# Side-chain replacements in a minibinder against a bacterial LD-carboxypeptidase domain

The target was a bacterial LD-carboxypeptidase C-terminal domain-containing protein.

Target sequence: MQNTKRSLVQESQWNFLQGTGKVKGELIGGCVDVLEFLKGTDFWFSESDWDGKILFMETSEEMMSPLQFCWALRNYAAQGIFNRISGLILGRPYDNKYVQEYNEILLQVIRDEEGRDDLTIVTEMNFGHTCPVFTIPYGVMAEIDNERKHLVFWKVE

Starting binder sequence: MYETVVIFLRRGKNYADVIVEFLDEDGNIVAISYFISLSYDEAEELFEELIEEYSKDYPVKVVYEN

In silico complex, binder last:
């Protein structure tokens, strides 16, 4: 029968969806809705910009449908992004809509379709209490400790 | 080097988080640490431990959030 400490926690604000150990990298990314408009432009990231990064994502108040989210992620997969990054953070969806659907889609695309069952994925992060350092993904380092559920963010000079 | 450390104990409905903000001399937050999804007892113990530890080298401010 279950007797692990994590099975005894009734409610968790942040969800460590998969991954083990410690992961460290510079943040890259932003609002998924906004980034979709930049794909194919001179403002889009080069292939090497993703190497070793932690992809930070959030959705807008438009509450992107699960189907739209899935195809946005498949586009990232087609670019090889999930094979270059070291971790992924998804902010809590607006009004907590589609939380479970987004989690399931992340696993579907990244674990099942791309074969990255090792990639650290943390979801449902509440950025509302985060200082300005975290709301600006450029020049911010992150370290994620999957076992201790400990996250550190800091600016790089 | 940090100038001031601000340590938060944030209580939710069934969990607590401990948050540490590291400030520079101008008051800008240059680093932040989250210990999340703790029991109330775990969070209180960690909160007191971090206050004691950081007070050795820095001015510490404490914040209680419900």

All structures and outcomes described here were computed, and none was measured.

## Step 1: F35L and I36L

Together, F35L and I36L probably impaired binding. In the starting design, the parent for this step, both positions lay in the binder's third strand. Phe35 rested against target His150, while Ile36 contacted target Trp14, Phe16 and Lys149 and formed a backbone hydrogen bond with Lys149. The variant could not be placed reliably on the target, so the loss could not be traced to either leucine. The parent was kept.

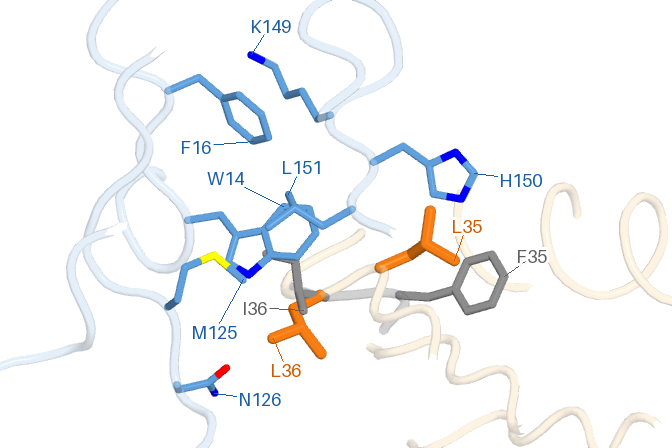
F35L and I36L near target Trp14, Phe16, Lys149 and His150, with old side chains in gray, new ones in orange and target residues in blue. In every panel, a dashed line is a polar contact in that particular model; the text goes by what most predictions agree on, which may be fewer bonds.

## Step 2: Y34F

The predicted effect of Y34F was highly favorable for binding. Tyr34, in the third strand, had lain against target Trp14 and Phe153, with its backbone hydrogen-bonded to Leu151. Phe34 preserved these interactions and also packed against Leu151 in this model, although binder Ser37 lost a hydrogen bond to target Ser12. Since the replacement removed only a hydroxyl group, the hydrophobic site appeared to prefer a ring with no polar group to bury. This variant became the parent.

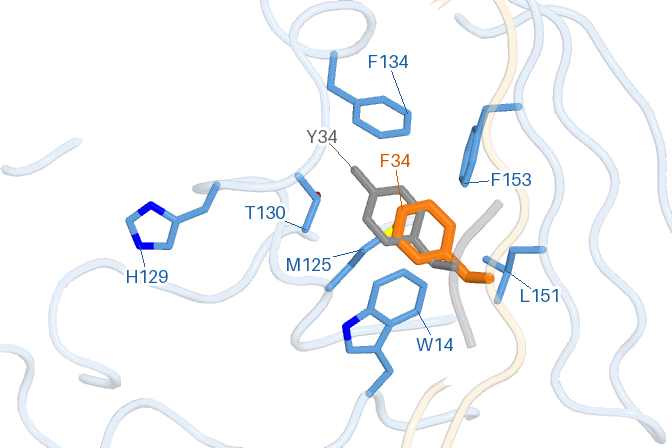
Y34F among target Trp14, Leu151 and Phe153.

## Step 3: F35Y

F35Y made predicted binding weaker. The tyrosine ring met target His150 as the phenylalanine had, and its hydroxyl gained no hydrogen bond to the target. Elsewhere, binder Ile29 came into contact with target Val133 and Phe134. These contacts did not account for the decline, and Phe35 was retained.

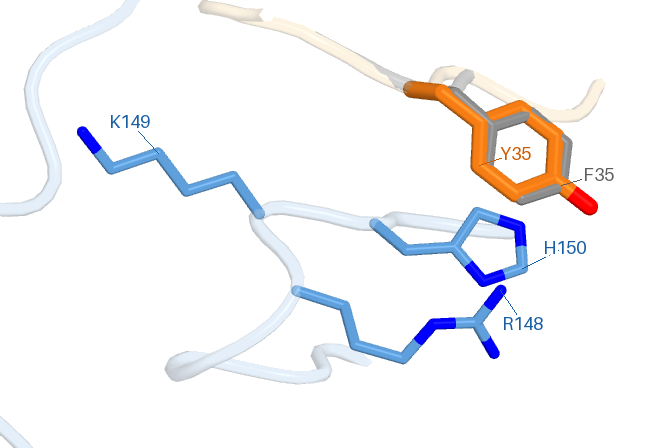
F35Y beside target Arg148, Lys149 and His150.

## Step 4: F35W and I36K

With F35W and I36K, computed binding showed a large decrease. Trp35 remained against target His150. Lys36 kept the contact with target Trp14 and the backbone bond to Lys149 seen for isoleucine in this parent, and added a hydrogen bond to the backbone of target Ser12. A charged side chain may have been ill suited to the aromatic surface around position 36, but the bulkier ring at 35 could also have been responsible. Neither replacement was kept.

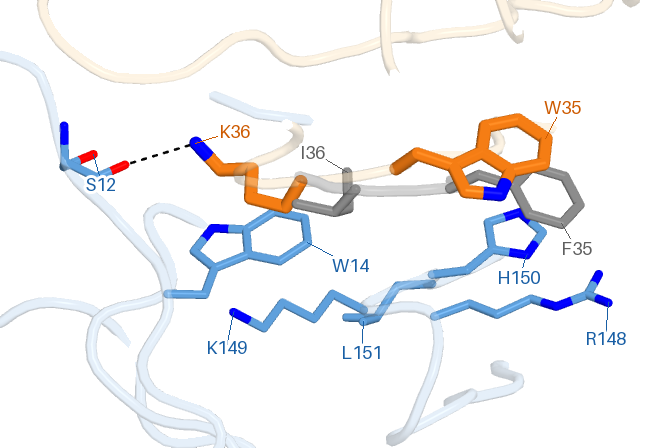
F35W and I36K near target Ser12, Trp14, Lys149 and His150.

## Step 5: G12Y and I36V

The combination of G12Y and I36V was predicted to enhance affinity. In a binder loop, Gly12 had only grazed target Glu11, whereas Tyr12 provided a ring to lie against it. Val36 reached target Phe16 and Lys149 as well as Trp14, the only side chain packed against Ile36 in the parent, and retained the backbone bond to Lys149. The binder shifted, and its Tyr15 gained a hydrogen bond to the backbone of target Ser12. The shorter valine may have let the strand settle more snugly, though this step did not separate the two effects. Both replacements were carried forward.

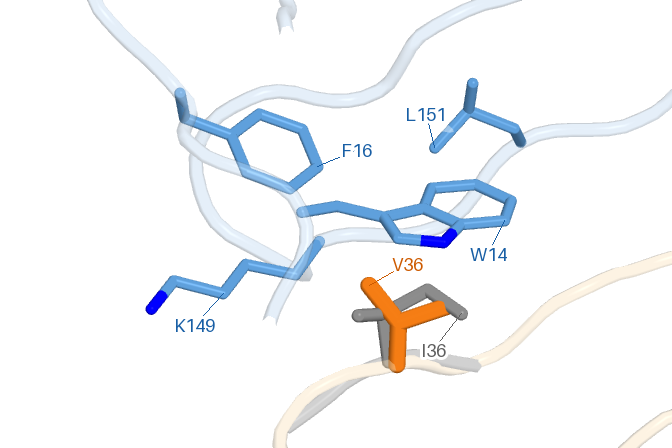
I36V against target Trp14, Phe16 and Lys149.

## Step 6: S33T and S37N

In the S33T and S37N variant, the modelled interaction was greatly weakened. Ser33, in the third strand, had formed a hydrogen bond with target His150; Thr33 lacked it and leaned on target Val152 instead. In the loop following the strand, Ser37 had only brushed the target, while Asn37 contacted target Gln13 and Lys149 and hydrogen-bonded to the Trp14 backbone. Loss of the His150 bond was a plausible cause, although a cost from Asn37 could not be excluded. The parent was unchanged.

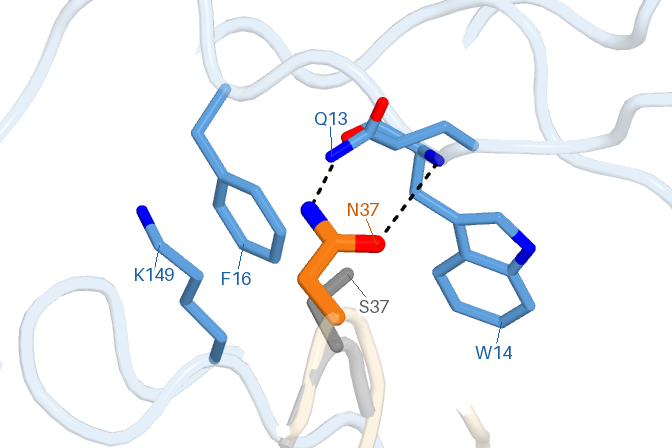
S37N near target Gln13, Trp14 and Lys149.

## Step 7: Y12R and S33V

Y12R with S33V probably impaired binding severely. No dependable arrangement of the complex emerged, leaving the new contacts unknown. Arginine might have been expected to complement target Glu11, but it replaced the ring that had rested there, and valine had no hydroxyl with which to bond to target His150. Either change could have contributed, and both were discarded.

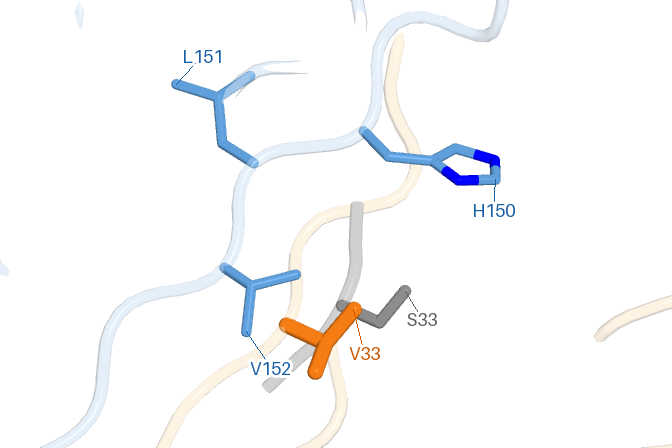
S33V beside target His150, Leu151 and Val152.

## Step 8: V36Y

The computed effect of V36Y was highly unfavorable for binding. Tyr36 still touched target Trp14 and Phe16 and kept the backbone bond to Lys149, but it lost valine's packing against that lysine, and the binder moved. The site seemed too confined to accept a large ring without displacing the strand. Val36 was retained.

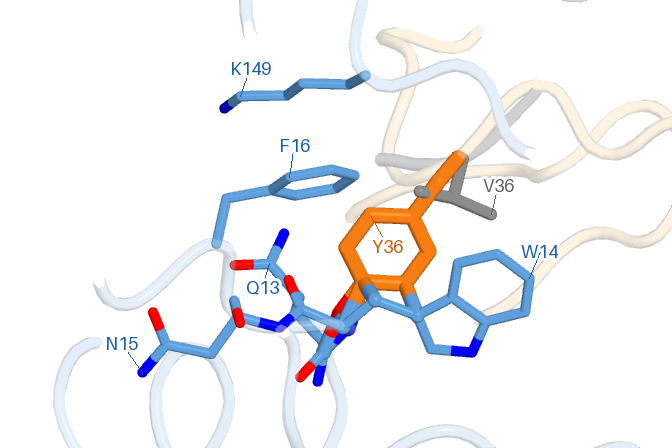
V36Y near target Trp14, Phe16 and Lys149, with the old binder superposed on the new pose.

## Step 9: V30S and A31E

V30S and A31E together made predicted binding weaker. At the start of the third strand, Val30 had formed a backbone hydrogen bond with target Lys155. Ser30 lost that bond and made only glancing contact with target Trp154 and Lys155. Glu31 kept alanine's contact with Trp154 and extended to target Val152. Serine favors strand structure less than valine does, so this end of the pairing may have loosened, though the glutamate's share was unresolved. The pair was not adopted.

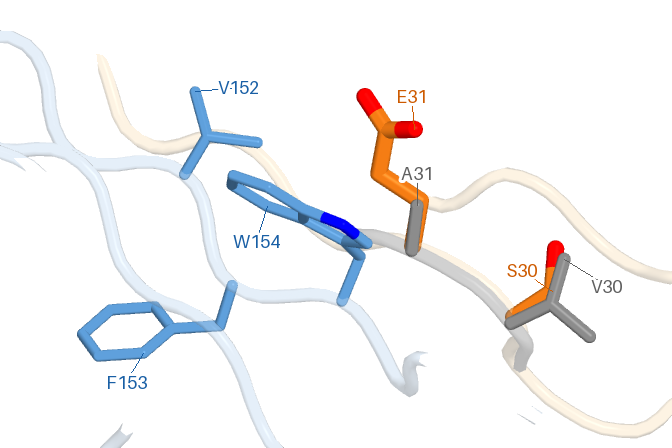
V30S and A31E alongside target Val152, Phe153 and Trp154.

## Step 10: F34R

F34R produced a large decrease in predicted binding. Arg34 maintained the contact with target Trp14 and the backbone bond to Leu151, but not the packing against Phe153. The binder shifted, and its Ile32 also lost contact with Phe153, while its Val36 gained contact with Leu151. As in step 2, the result suggested that this hydrophobic site was best filled by a nonpolar ring. Phe34 stayed.

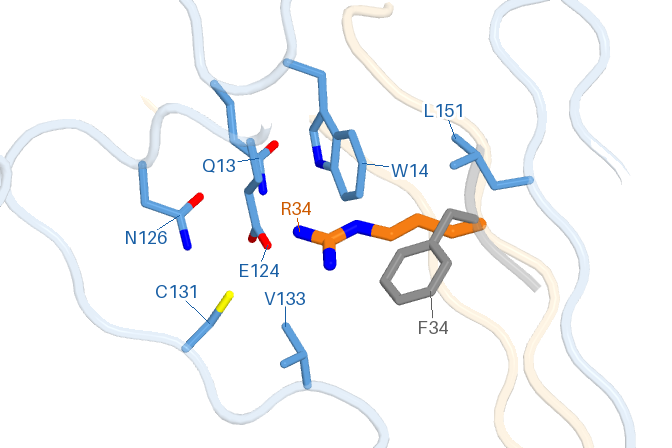
F34R near target Trp14 and Leu151, with the old binder superposed on the new pose.

## Step 11: S33N and F35L

The S33N and F35L variant was predicted to have greatly reduced affinity. Both parental residues had engaged target His150, Ser33 through a hydrogen bond and Phe35 through its ring. With both replaced, the binder's position on the target was uncertain. Each earlier pair that altered Ser33 or introduced Leu35 had also fared poorly, so neither replacement could be singled out. The parent was kept.

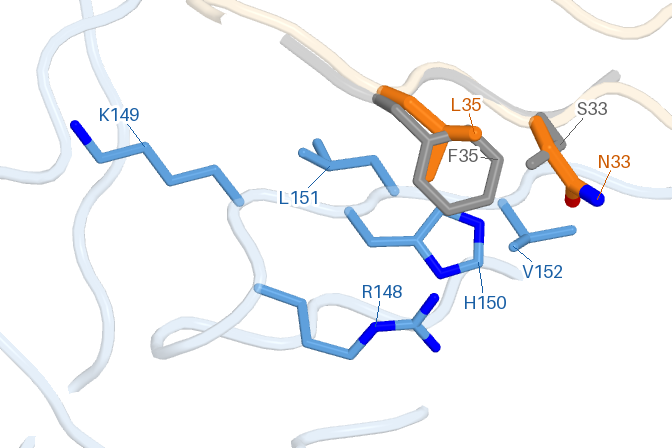
S33N and F35L around target His150 and Val152, with the variant superposed on the earlier design's pose.

## Step 12: F35N

In the F35N variant, the modelled interaction was essentially preserved. Asn35 lay against target His150 despite being smaller and more polar than phenylalanine. That contact apparently did not require an aromatic ring. With no clear gain, Phe35 was retained.

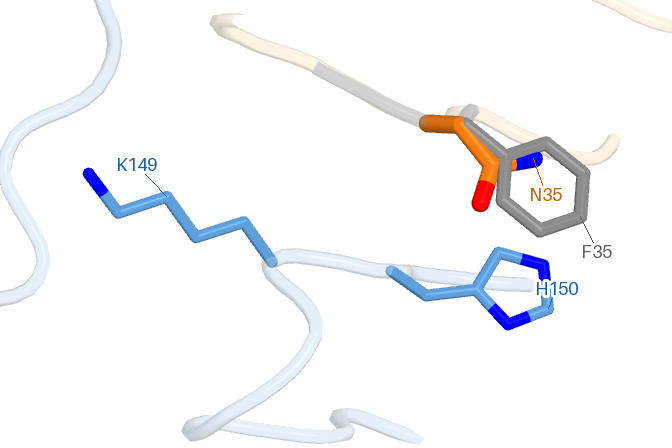
F35N beside target Lys149 and His150, with the old binder superposed on the new pose.

## Step 13: V36I

V36I, which restored the starting residue, probably impaired binding. Ile36 kept the contact with target Trp14 and the backbone bond to Lys149, but lost packing against Phe16 and Lys149. Even one extra carbon thus appeared to spoil the fit. This isolated comparison indicated that valine had contributed to the gain in step 5, and it remained in the parent.

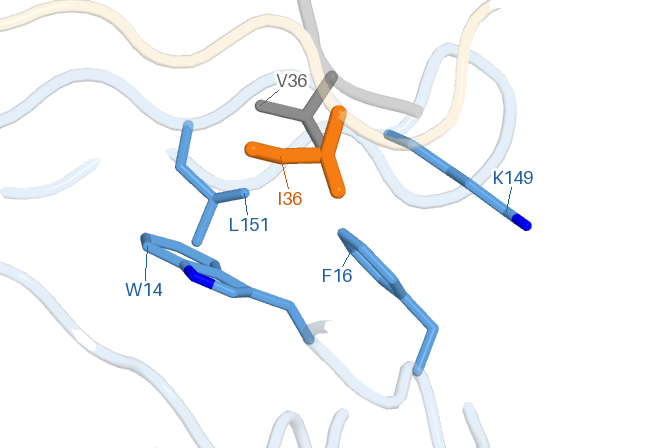
V36I against target Trp14, Phe16 and Lys149.

## Step 14: V30A and F35Y

The predicted effect of V30A with F35Y was roughly neutral. Ala30 preserved the backbone bond to target Lys155, and Tyr35 stayed against target His150. Binder Tyr15 switched its hydrogen bond from the backbone of target Ser12 to that of Glu11. F35Y alone had been unfavorable in step 3, and the contacts did not reveal whether Ala30 or the different parent explained the contrast. Neither replacement was carried forward.

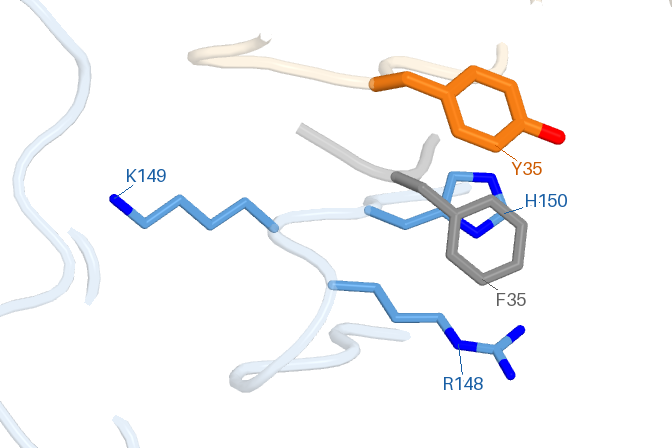
F35Y near target Arg148, Lys149 and His150.

## Step 15: F34Y and V36P

F34Y and V36P together made computed binding much weaker. Tyr34 contacted target Trp14, Leu151 and Phe153, kept its backbone bond to Leu151 and gained a hydrogen bond to target Thr130. Binder Ile32, however, lost contact with Phe153. Pro36 still met target Trp14 and Phe16, but both the packing against Lys149 and the backbone bond to it disappeared. Proline has no amide hydrogen and fits poorly in paired strands, and tyrosine at 34 had already proved less favorable than phenylalanine, so both likely contributed. The parent was unchanged.

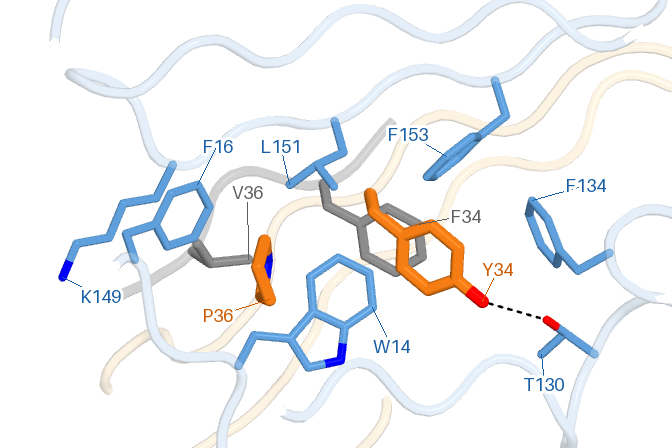
F34Y and V36P near target Trp14, Phe16, Thr130, Lys149 and Phe153.

## Step 16: Y15W and I29Q

With Y15W and I29Q, predicted binding increased. Tyr15, in a binder loop, had contacted target Gln13 and hydrogen-bonded to the Ser12 backbone. Trp15 gave up the bond but spread across target Glu11, Ser12 and Gln13. Loop residue Ile29 had made no consistent contact, and Gln29 only skimmed target Lys155. The binder also shifted. Broader coverage of the target loop by the indole ring was a plausible explanation, although it was not isolated from the glutamine. This variant became the parent.

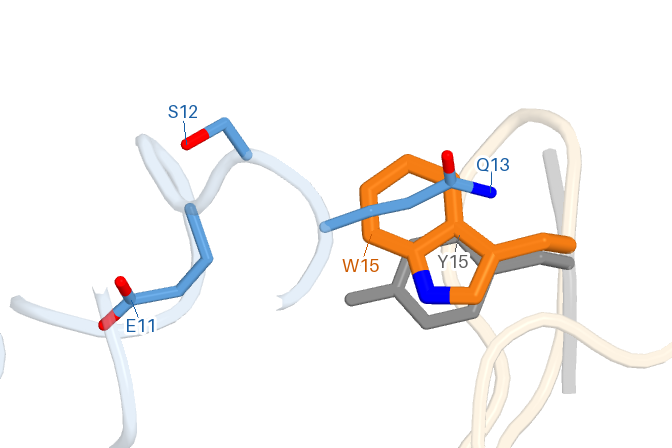
Y15W against target Glu11, Ser12 and Gln13.

## Step 17: A31K

A31K was predicted to be an approximately affinity-neutral change. Lys31 kept alanine's contact with target Trp154 and also reached Val152, with a shift in the binder's position. The site seemed to accommodate a long, charged side chain without benefiting from it. Ala31 was retained.

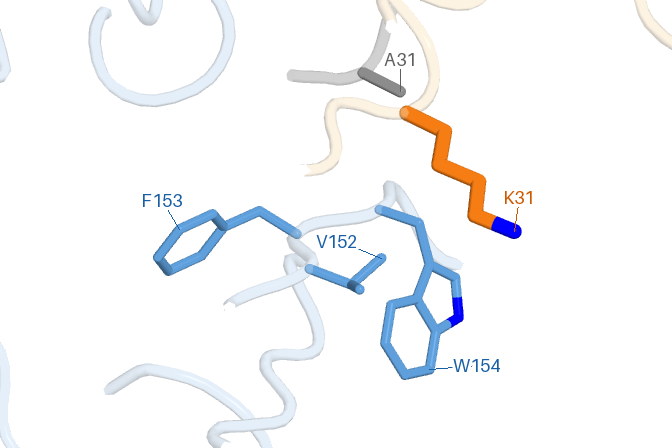
A31K beside target Val152 and Trp154.

## Step 18: S33L and Y64Q

In the S33L and Y64Q variant, the modelled interaction was greatly weakened. Ser33 in this parent had both hydrogen-bonded to target His150 and touched Val152; Leu33 retained only the Val152 contact. Position 64, in the binder's fourth strand, had no persistent target contact as either tyrosine or glutamine. Binder Ser37 gained contact with target Gln13. The missing His150 bond was the more direct explanation, though an effect of Y64Q on the binder's fold remained possible. Both replacements were discarded.

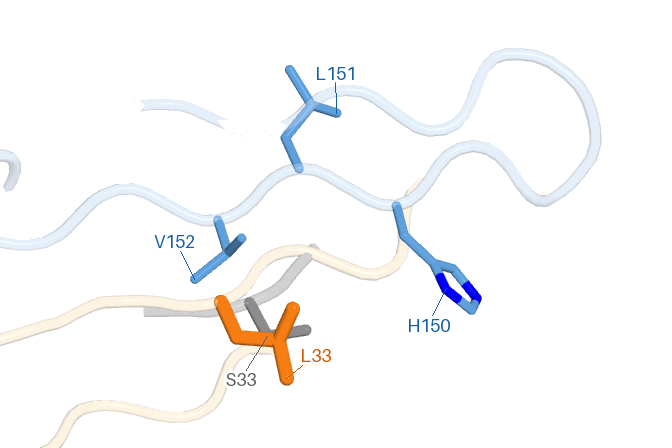
S33L near target His150 and Val152.

## Final design and target preferences

The best design was that of step 16, carrying G12Y, Y15W, I29Q, Y34F and I36V. It was predicted to bind far better than the starting design, and its interface was modelled with confidence.

Final binder sequence: MYETVVIFLRRYKNWADVIVEFLDEDGNQVAISFFVSLSYDEAEELFEELIEEYSKDYPVKVVYEN

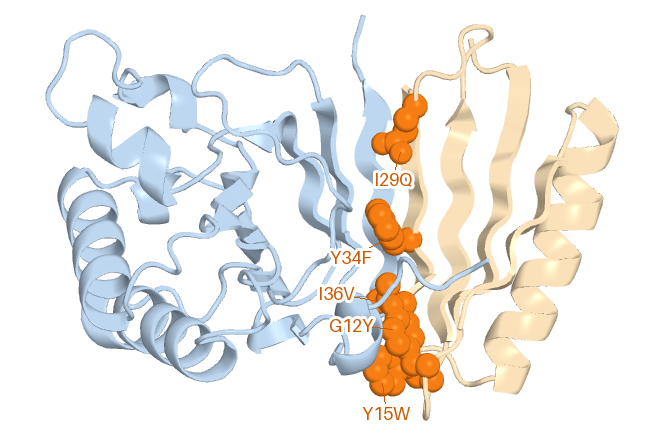
The final complex, with the target in pale blue, the binder in pale orange and side chains that differ from the start as orange spheres.

The predictions favored a binder strand paired with the target strand running from Lys149 to Lys155, held by backbone hydrogen bonds from binder positions 30, 32, 34 and 36. The clearest side-chain preferences were a nonpolar phenylalanine at 34, against target Trp14 and Phe153, and a compact valine at 36, against target Trp14, Phe16 and Lys149. Binder Ile32 supplied further hydrophobic contact with Phe153 but was never varied.

Serine appeared to be preferred at 33, where it bonded to target His150, although every replacement there came with a second change. Tyrosine at 12 and tryptophan at 15 covered the target loop from Glu11 to Gln13, and each arrived as part of a favorable pair. Positions 31 and 35 were more permissive, accepting lysine and asparagine, respectively, with little predicted change.

The predictions argued against a hydroxyl or a charge at 34, side chains larger than valine at 36, loss of the Ser33 hydrogen bond, and replacements that interrupted the backbone pairing, as seen in the variants with Ser30 or Pro36.